Mutating a nanobody against a bacterial HIT domain-containing protein

The starting design is a nanobody (VHH) with this sequence: QWQLVESGGGLVQAGGSLRLSCTASGFTFSDYFMGWYRQTAGNEREWVAWIDIFGSTKYADSVKGRFTISRDNAKNTVYLQMNSLKPEDTAVYYCAANLGYDNFNGGKEYWGQGTPVTVSS

Its target is a bacterial HIT domain-containing protein: MSDCIFCRIVSGALQAHLVYESPSAVAFLDRFPAAPGHTLVVPRIHAETLNDLPDDAIGDFFREVKVVTRKVTGALHPVAFNIGWNHGADAGQRVFHLHVHVLPRYSPGGRGVQAMGSGGDLGELSEIAAAIRSA

In silico complex, binder last:
């Protein structure tokens, strides 16, 4: 907890460019933004990934993501957003406190969230679906 | 231009220790999350440890309590102290540098050439 950058931001122990606060979440600008208004929304609860956020906190947290998106729209007038997060170090997560990116886009480009390589054997869809259902 | 140069790998007996170093140039080292990955033949690289820009650390479960990552921003160097080494730790170890809190939108990512570590039984 004391080692977590985002917990320190949530508590005020580490300065950040805060854009929104509520009882469930804090939102602040990414220190190295990919575009103007690139915002991180974090729960006040220290949850390393989505799986660690208690079920009864999920709804309140994601309502705040929506609020932040609306505020960025009103302030900066982007044409679109990439909204999402990385789950786990091997997916690119580097701070293990859940953070949802609200990344504004200002021109046509069509680029989605970061694409990982592909082209390998993707497996049989029906088998994979059945495995997931039974997990 | 930019460089990440790993050193300190080698052959060591099980139970032994090694200290890996990775020295950076060509970018503002203190702004980058630094990490170590490792790769065995025929497998994808696996994450080992991260250290953030303020010195906070995170470890893969397989190395917790045995490995320690640290950084010296004055020397542009990140270290991996590997203790109680096991044959399963045999791999090529790679230093990585990543700008920002993650690579959500394809942030800058730099990789070293790798330094081999062999742990004999």

All structures and outcomes here come from comparing computed models, and none is measured. Residues are numbered sequentially along each chain, without an antibody numbering scheme.

In the starting model, CDR3 lays Y101 against target I5, F6, L40 and V95, hydrogen-bonds to target H99 and H101 through D102, and rests F104 on target G84, W85, H101, L103 and V113. Binder F33, W50 and much of CDR3 gather around target R94. In CDR2, D52 and F54 cover target I5. Two salt bridges join binder D31 to target R31 and binder K58 to target E48. This design is the first incumbent, the best so far, from which each mutant is made and against which it is judged.

1. Should F54L, L99D and F104W be made, predicted recognition of the target improves. W104 keeps most of the phenylalanine's neighbours, reaches target N82 and hydrogen-bonds to target N86, plausibly using its larger, NH-bearing ring. L54 stays on target I5 and trades target L14 for R8, while D99 stays on target F32 but loses a backbone hydrogen bond to target R94. The three share the credit and are carried forward.

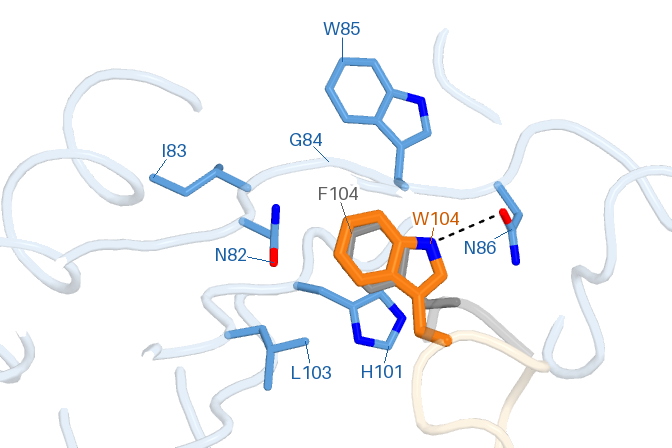
F104W near target N82, N86 and H101, with the old side chain gray, the new one orange and target residues blue. Only one of the repeated predictions is pictured each time, with dashes for its possible hydrogen bonds; only those that persist from model to model count as bonds in the text.

2. I53L leaves the modelled complex about as stable as before. Isoleucine and leucine both lean on target I5, which suggests that this hydrophobic contact is indifferent to where the side chain branches. The incumbent keeps I53.

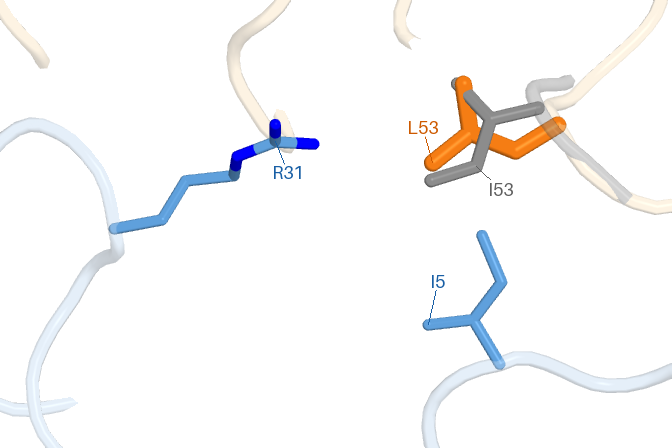
I53L beside target I5 and R31.

3. If D31Y, L54Q and W104V are made, binding is expected to be far poorer. The mutant cannot be placed reliably on the target, so there are no new contacts to read. Valine probably cannot span the surface W104 covers, but the other two mutations may also contribute.

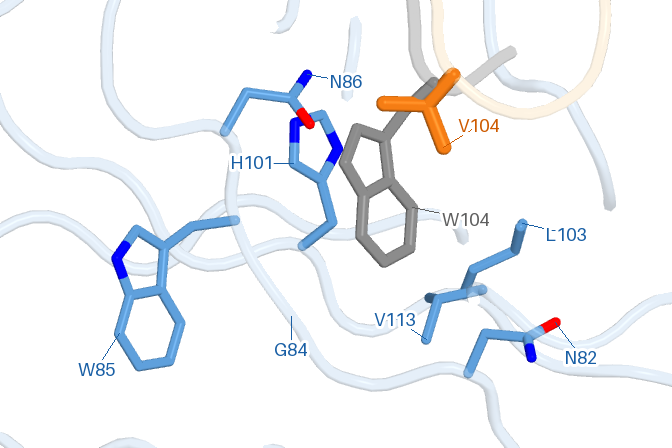
W104V among target N82, N86, H101 and V113.

4. Together, F33D, N98V and D99R badly hurt predicted binding, and no dependable complex emerges. In the incumbent, F33 lies on target I5, R94 and V95, and D99 on target F32. Putting a charge against hydrophobic residues is one possible cause and reversing the charge at 99 another; this mutant cannot separate them.

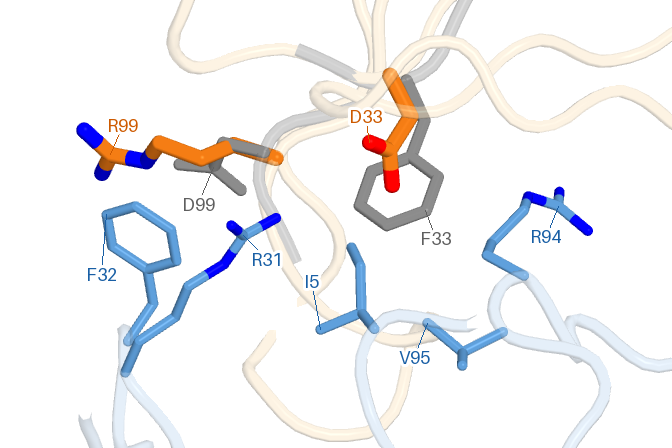
F33D and D99R with target I5, R31, F32, R94 and V95.

5. With L54V, D102S and N103S in place, the target is predicted to be engaged less well than by the incumbent. The binder's position becomes uncertain. Serine may be too short to keep the hydrogen bonds from D102 to target H99 and H101, or from N103 to target N86, and valine also shortens position 54.

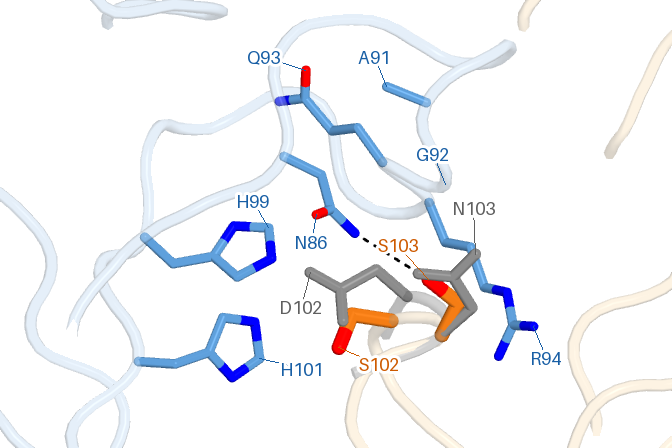
D102S and N103S near target N86, H99 and H101.

6. Should W50Q be made, modelled recognition improves. Both side chains lie against target R94 and hydrogen-bond to its backbone, so the contacts do not explain the gain. A slimmer, flexible amide may simply fit more easily beside an arginine that so many binder residues approach. Q50 joins the incumbent.

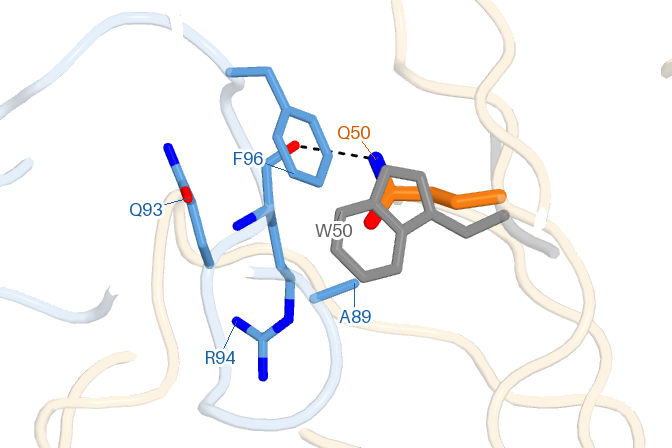
W50Q beside target Q93, R94 and F96.

7. D52I, L54F and G100Q greatly destabilize the predicted complex, leaving no trustworthy arrangement. In the incumbent, D52 and L54 touch target I5, and the G100 backbone hydrogen-bonds to target R94. A side chain at 100 could crowd that close approach or reshape the loop, though it is not tested alone.

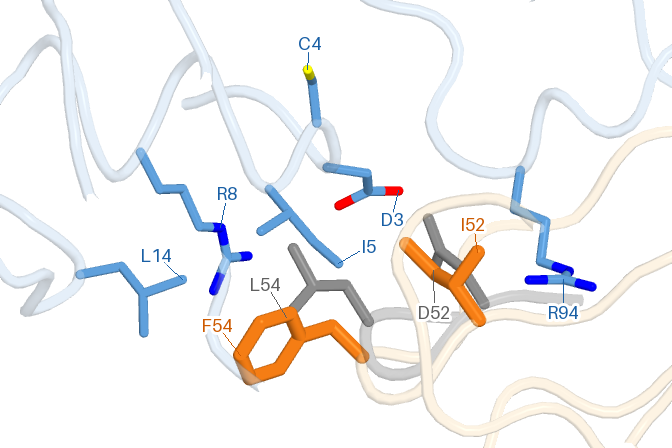
L54F and D52I near target D3, I5 and R8.

8. If N103D is made, predicted binding is comparable. The aspartate keeps the contacts with target G92 and exchanges a hydrogen bond to target N86 for a salt bridge to target R94. Gain and loss seem to cancel, a reminder that a new salt bridge need not improve a design. N103 stays.

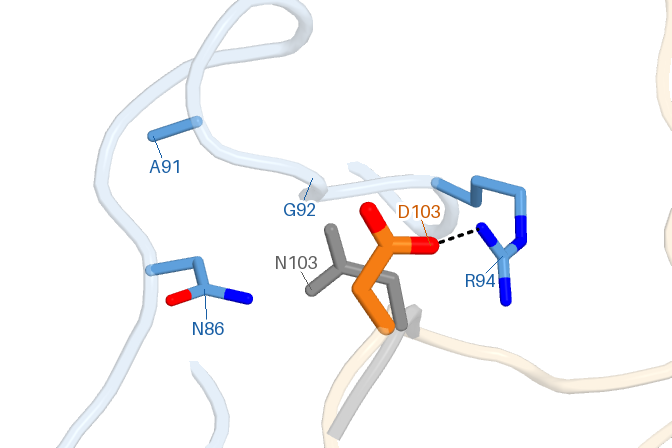
N103D with target N86, G92 and R94.

9. Restoring three starting residues through Q50W, D99L and W104F hurts computed binding. Position 50 loses its hydrogen bond to the backbone of target R94, and position 104 loses its bond to target N86. L99 regains a backbone bond to target R94, apparently too little to compensate. The incumbent stands.

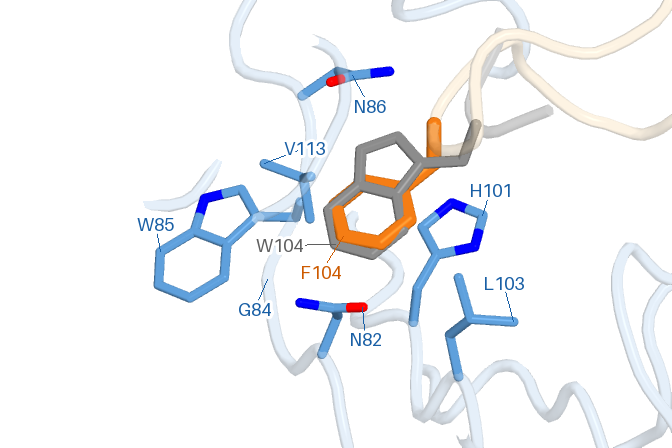
W104F among target G84, W85, N86 and H101.

10. With F33D, Y101F and W104L in place, modelled engagement is far worse than the incumbent's, and the binder finds no convincing position. Two aromatic rings vanish at once, while Y101, which lies on target F6, R31, L40 and V95, loses only its hydroxyl. Whether that hydroxyl matters cannot be read from this combination.

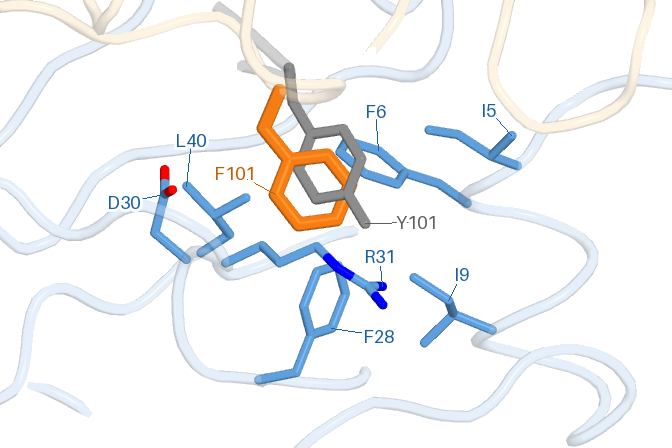
Y101F near target F6, D30, R31 and L40.

11. Should D31Y be made alone, predicted recognition deteriorates. D31 now only grazes target R31, and Y31 gains a backbone hydrogen bond to it. Other contacts appear too, but binder G100 and Y101 lose their backbone bonds to the target's R94–V95 segment. The cost may therefore lie in how CDR3 sits, away from the mutation itself. D31 stays.

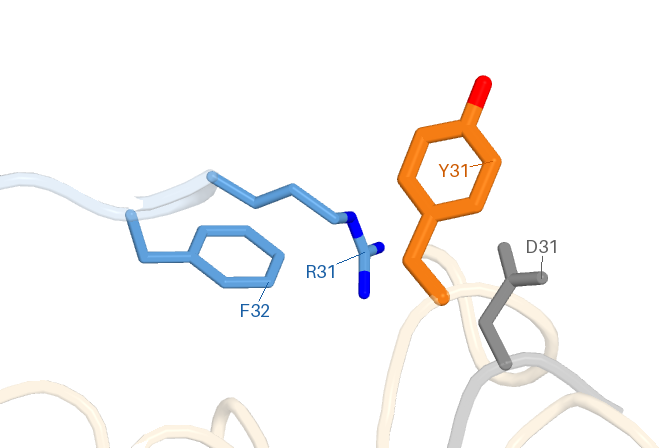
D31Y beside target R31 and F32.

12. N105G stabilizes the modelled complex. The asparagine only brushes target A34, and the glycine sits lightly against target D30, F32, A34 and H38. Elsewhere, binder D99 gains a backbone hydrogen bond to target R31, while binder N103 loses one to target G92. Glycine's small size and flexibility may let the loop settle more comfortably. G105 is carried forward.

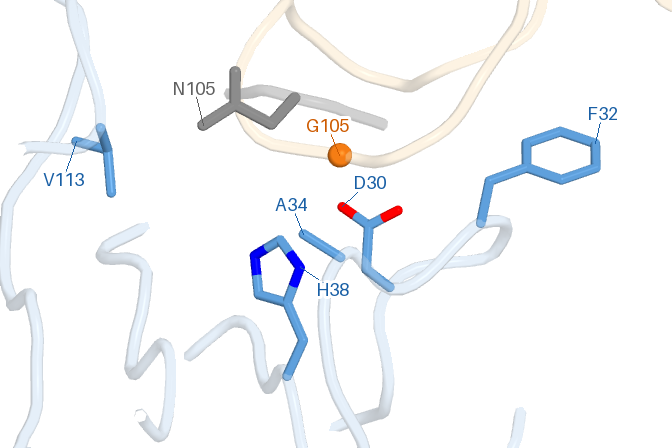
N105G near target D30, F32, A34 and H38.

13. If F33D is made alone, binding is expected to be far poorer, with no reliable placement of the binder. A short carboxylate presumably cannot replace a ring lying across target I5, R94 and V95, even with the arginine's positive charge nearby. This mutation could by itself account for mutants 4 and 10, so they say little about their other mutations.

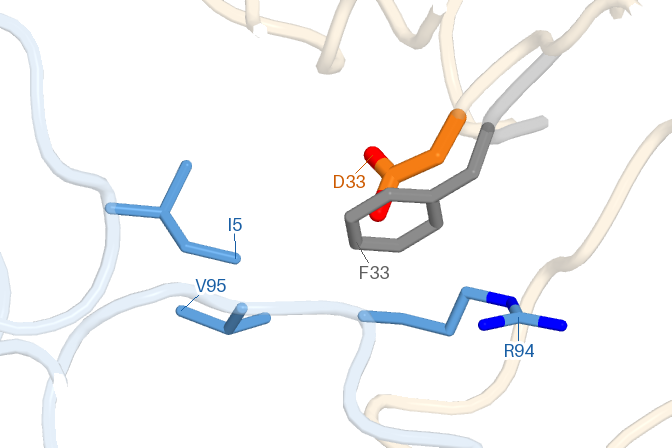
F33D with target I5, R94 and V95.

14. The D99F change hurts predicted binding. The ring rests on target R31 and F32, but two backbone hydrogen bonds disappear: binder 99 to target R31, and binder G106 to target F32. The added bulk seems to displace the loop, costing more than its packing returns. D99 stays.

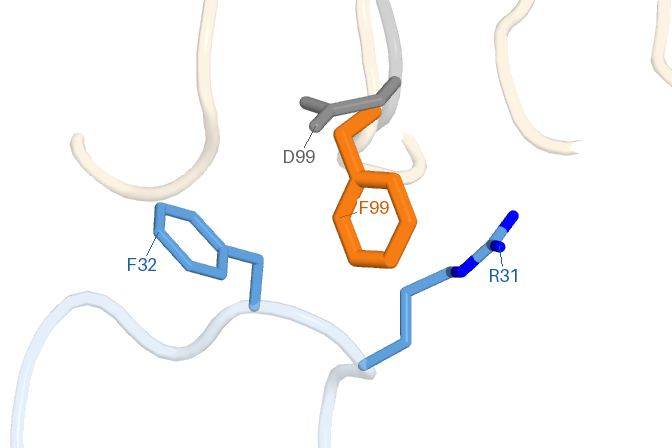
D99F beside target R31 and F32.

15. With W104N in place, computed engagement is far worse than the incumbent's. The asparagine touches only target H101, giving up target N82, G84, L103 and V113 along with the hydrogen bond to target N86. This single mutation suggests that the site needs a broad hydrophobic surface, which a small amide cannot supply.

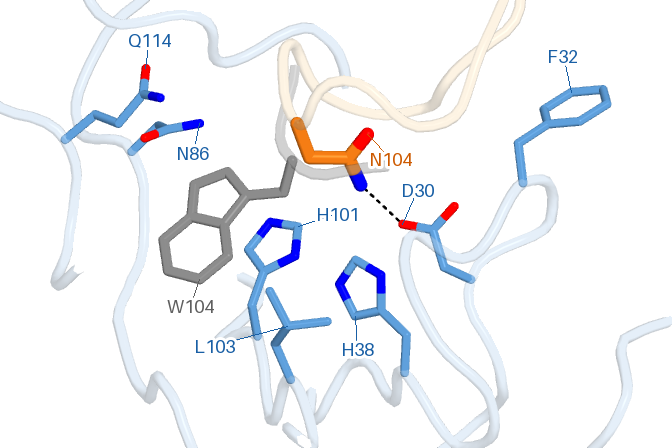
W104N near target N86, H101 and L103.

16. Should Y32F, Q50W and D99L be made, predicted recognition deteriorates sharply. Binder position 32 has no consistent contact either way. W50 and L99 still touch target R94 and F32 respectively, but the hydrogen bonds from 50 to target R94 and from 99 to target R31 are gone. Those losses are plausible causes, though an indirect effect of Y32F cannot be excluded.

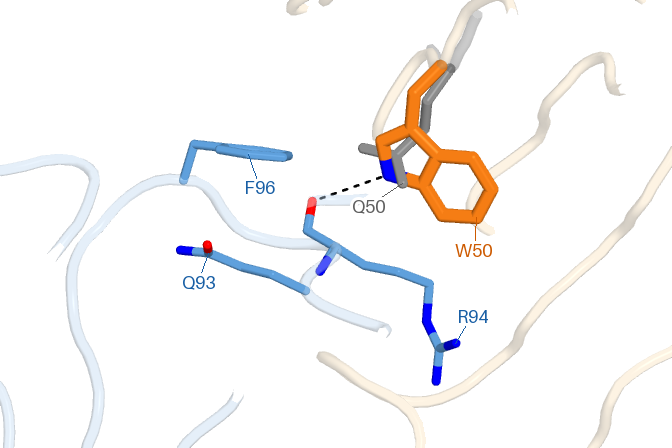
Q50W beside target Q93, R94 and F96.

17. L54Q destabilizes the predicted complex. Leucine touches both I5 and R8 on a target helix, whereas glutamine keeps only target I5. A branched nonpolar side chain probably suits this surface better than an amide does, and L54 stays.

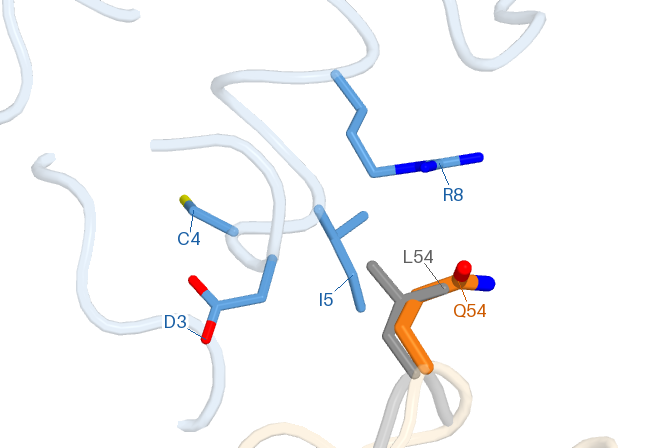
L54Q near target D3, I5 and R8.

18. If D102S, G105N and G106I are made, binding is expected to be far poorer, and the model offers no credible complex. The mutations remove the carboxylate at target H99 and H101, undo the favorable G105, and add bulk where the binder's backbone pairs with that of target F32. Any of these may contribute, and none is kept.

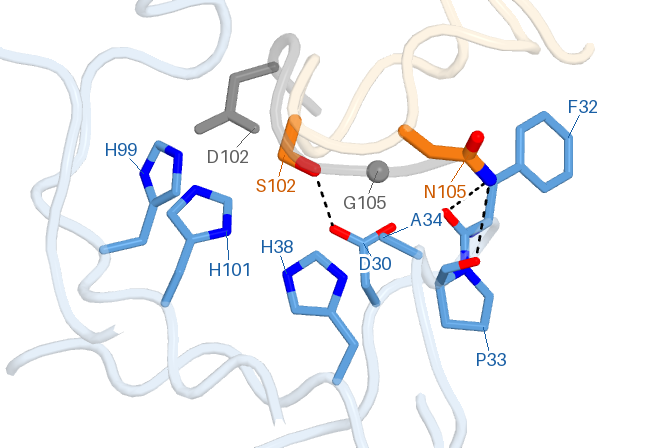
D102S and G105N with target D30, F32, H99 and H101.

The best design is mutant 12, which carries W50Q, F54L, L99D, F104W and N105G. It is predicted to bind far better than the starting design, with moderate confidence in the modelled interface. Its sequence is: QWQLVESGGGLVQAGGSLRLSCTASGFTFSDYFMGWYRQTAGNEREWVAQIDILGSTKYADSVKGRFTISRDNAKNTVYLQMNSLKPEDTAVYYCAANDGYDNWGGGKEYWGQGTPVTVSS

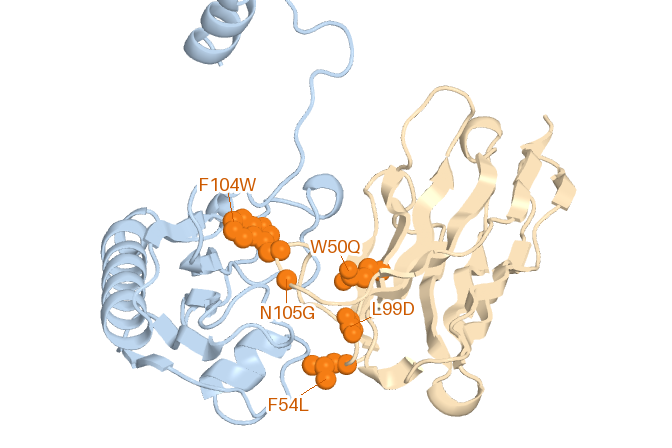
The whole final complex, with the target pale blue, the binder pale orange and side chains that differ from the start as orange spheres.

The predictions favor a binder with two aromatic anchors: F33 across target I5, R94 and V95, and W104 against target N82, G84, H101, L103 and V113, with a hydrogen bond to target N86. A small polar residue at either position is very costly. Binder Y101 on target F6 and L40, and D102 at the target's histidines, also look central, although neither is tested alone.

Around these anchors, the models prefer glutamine to tryptophan at binder 50, leucine to glutamine at 54, aspartate to phenylalanine at 99, and glycine to asparagine at 105. Position 53 accepts isoleucine or leucine, and 103 accepts asparagine or aspartate. The predictions argue against bulk that disturbs the CDR3 backbone's hydrogen bonds to target R31, F32 and R94, as aromatic rings at binder 31 and 99 appear to do. The same caution probably applies to replacing binder G100 and G106.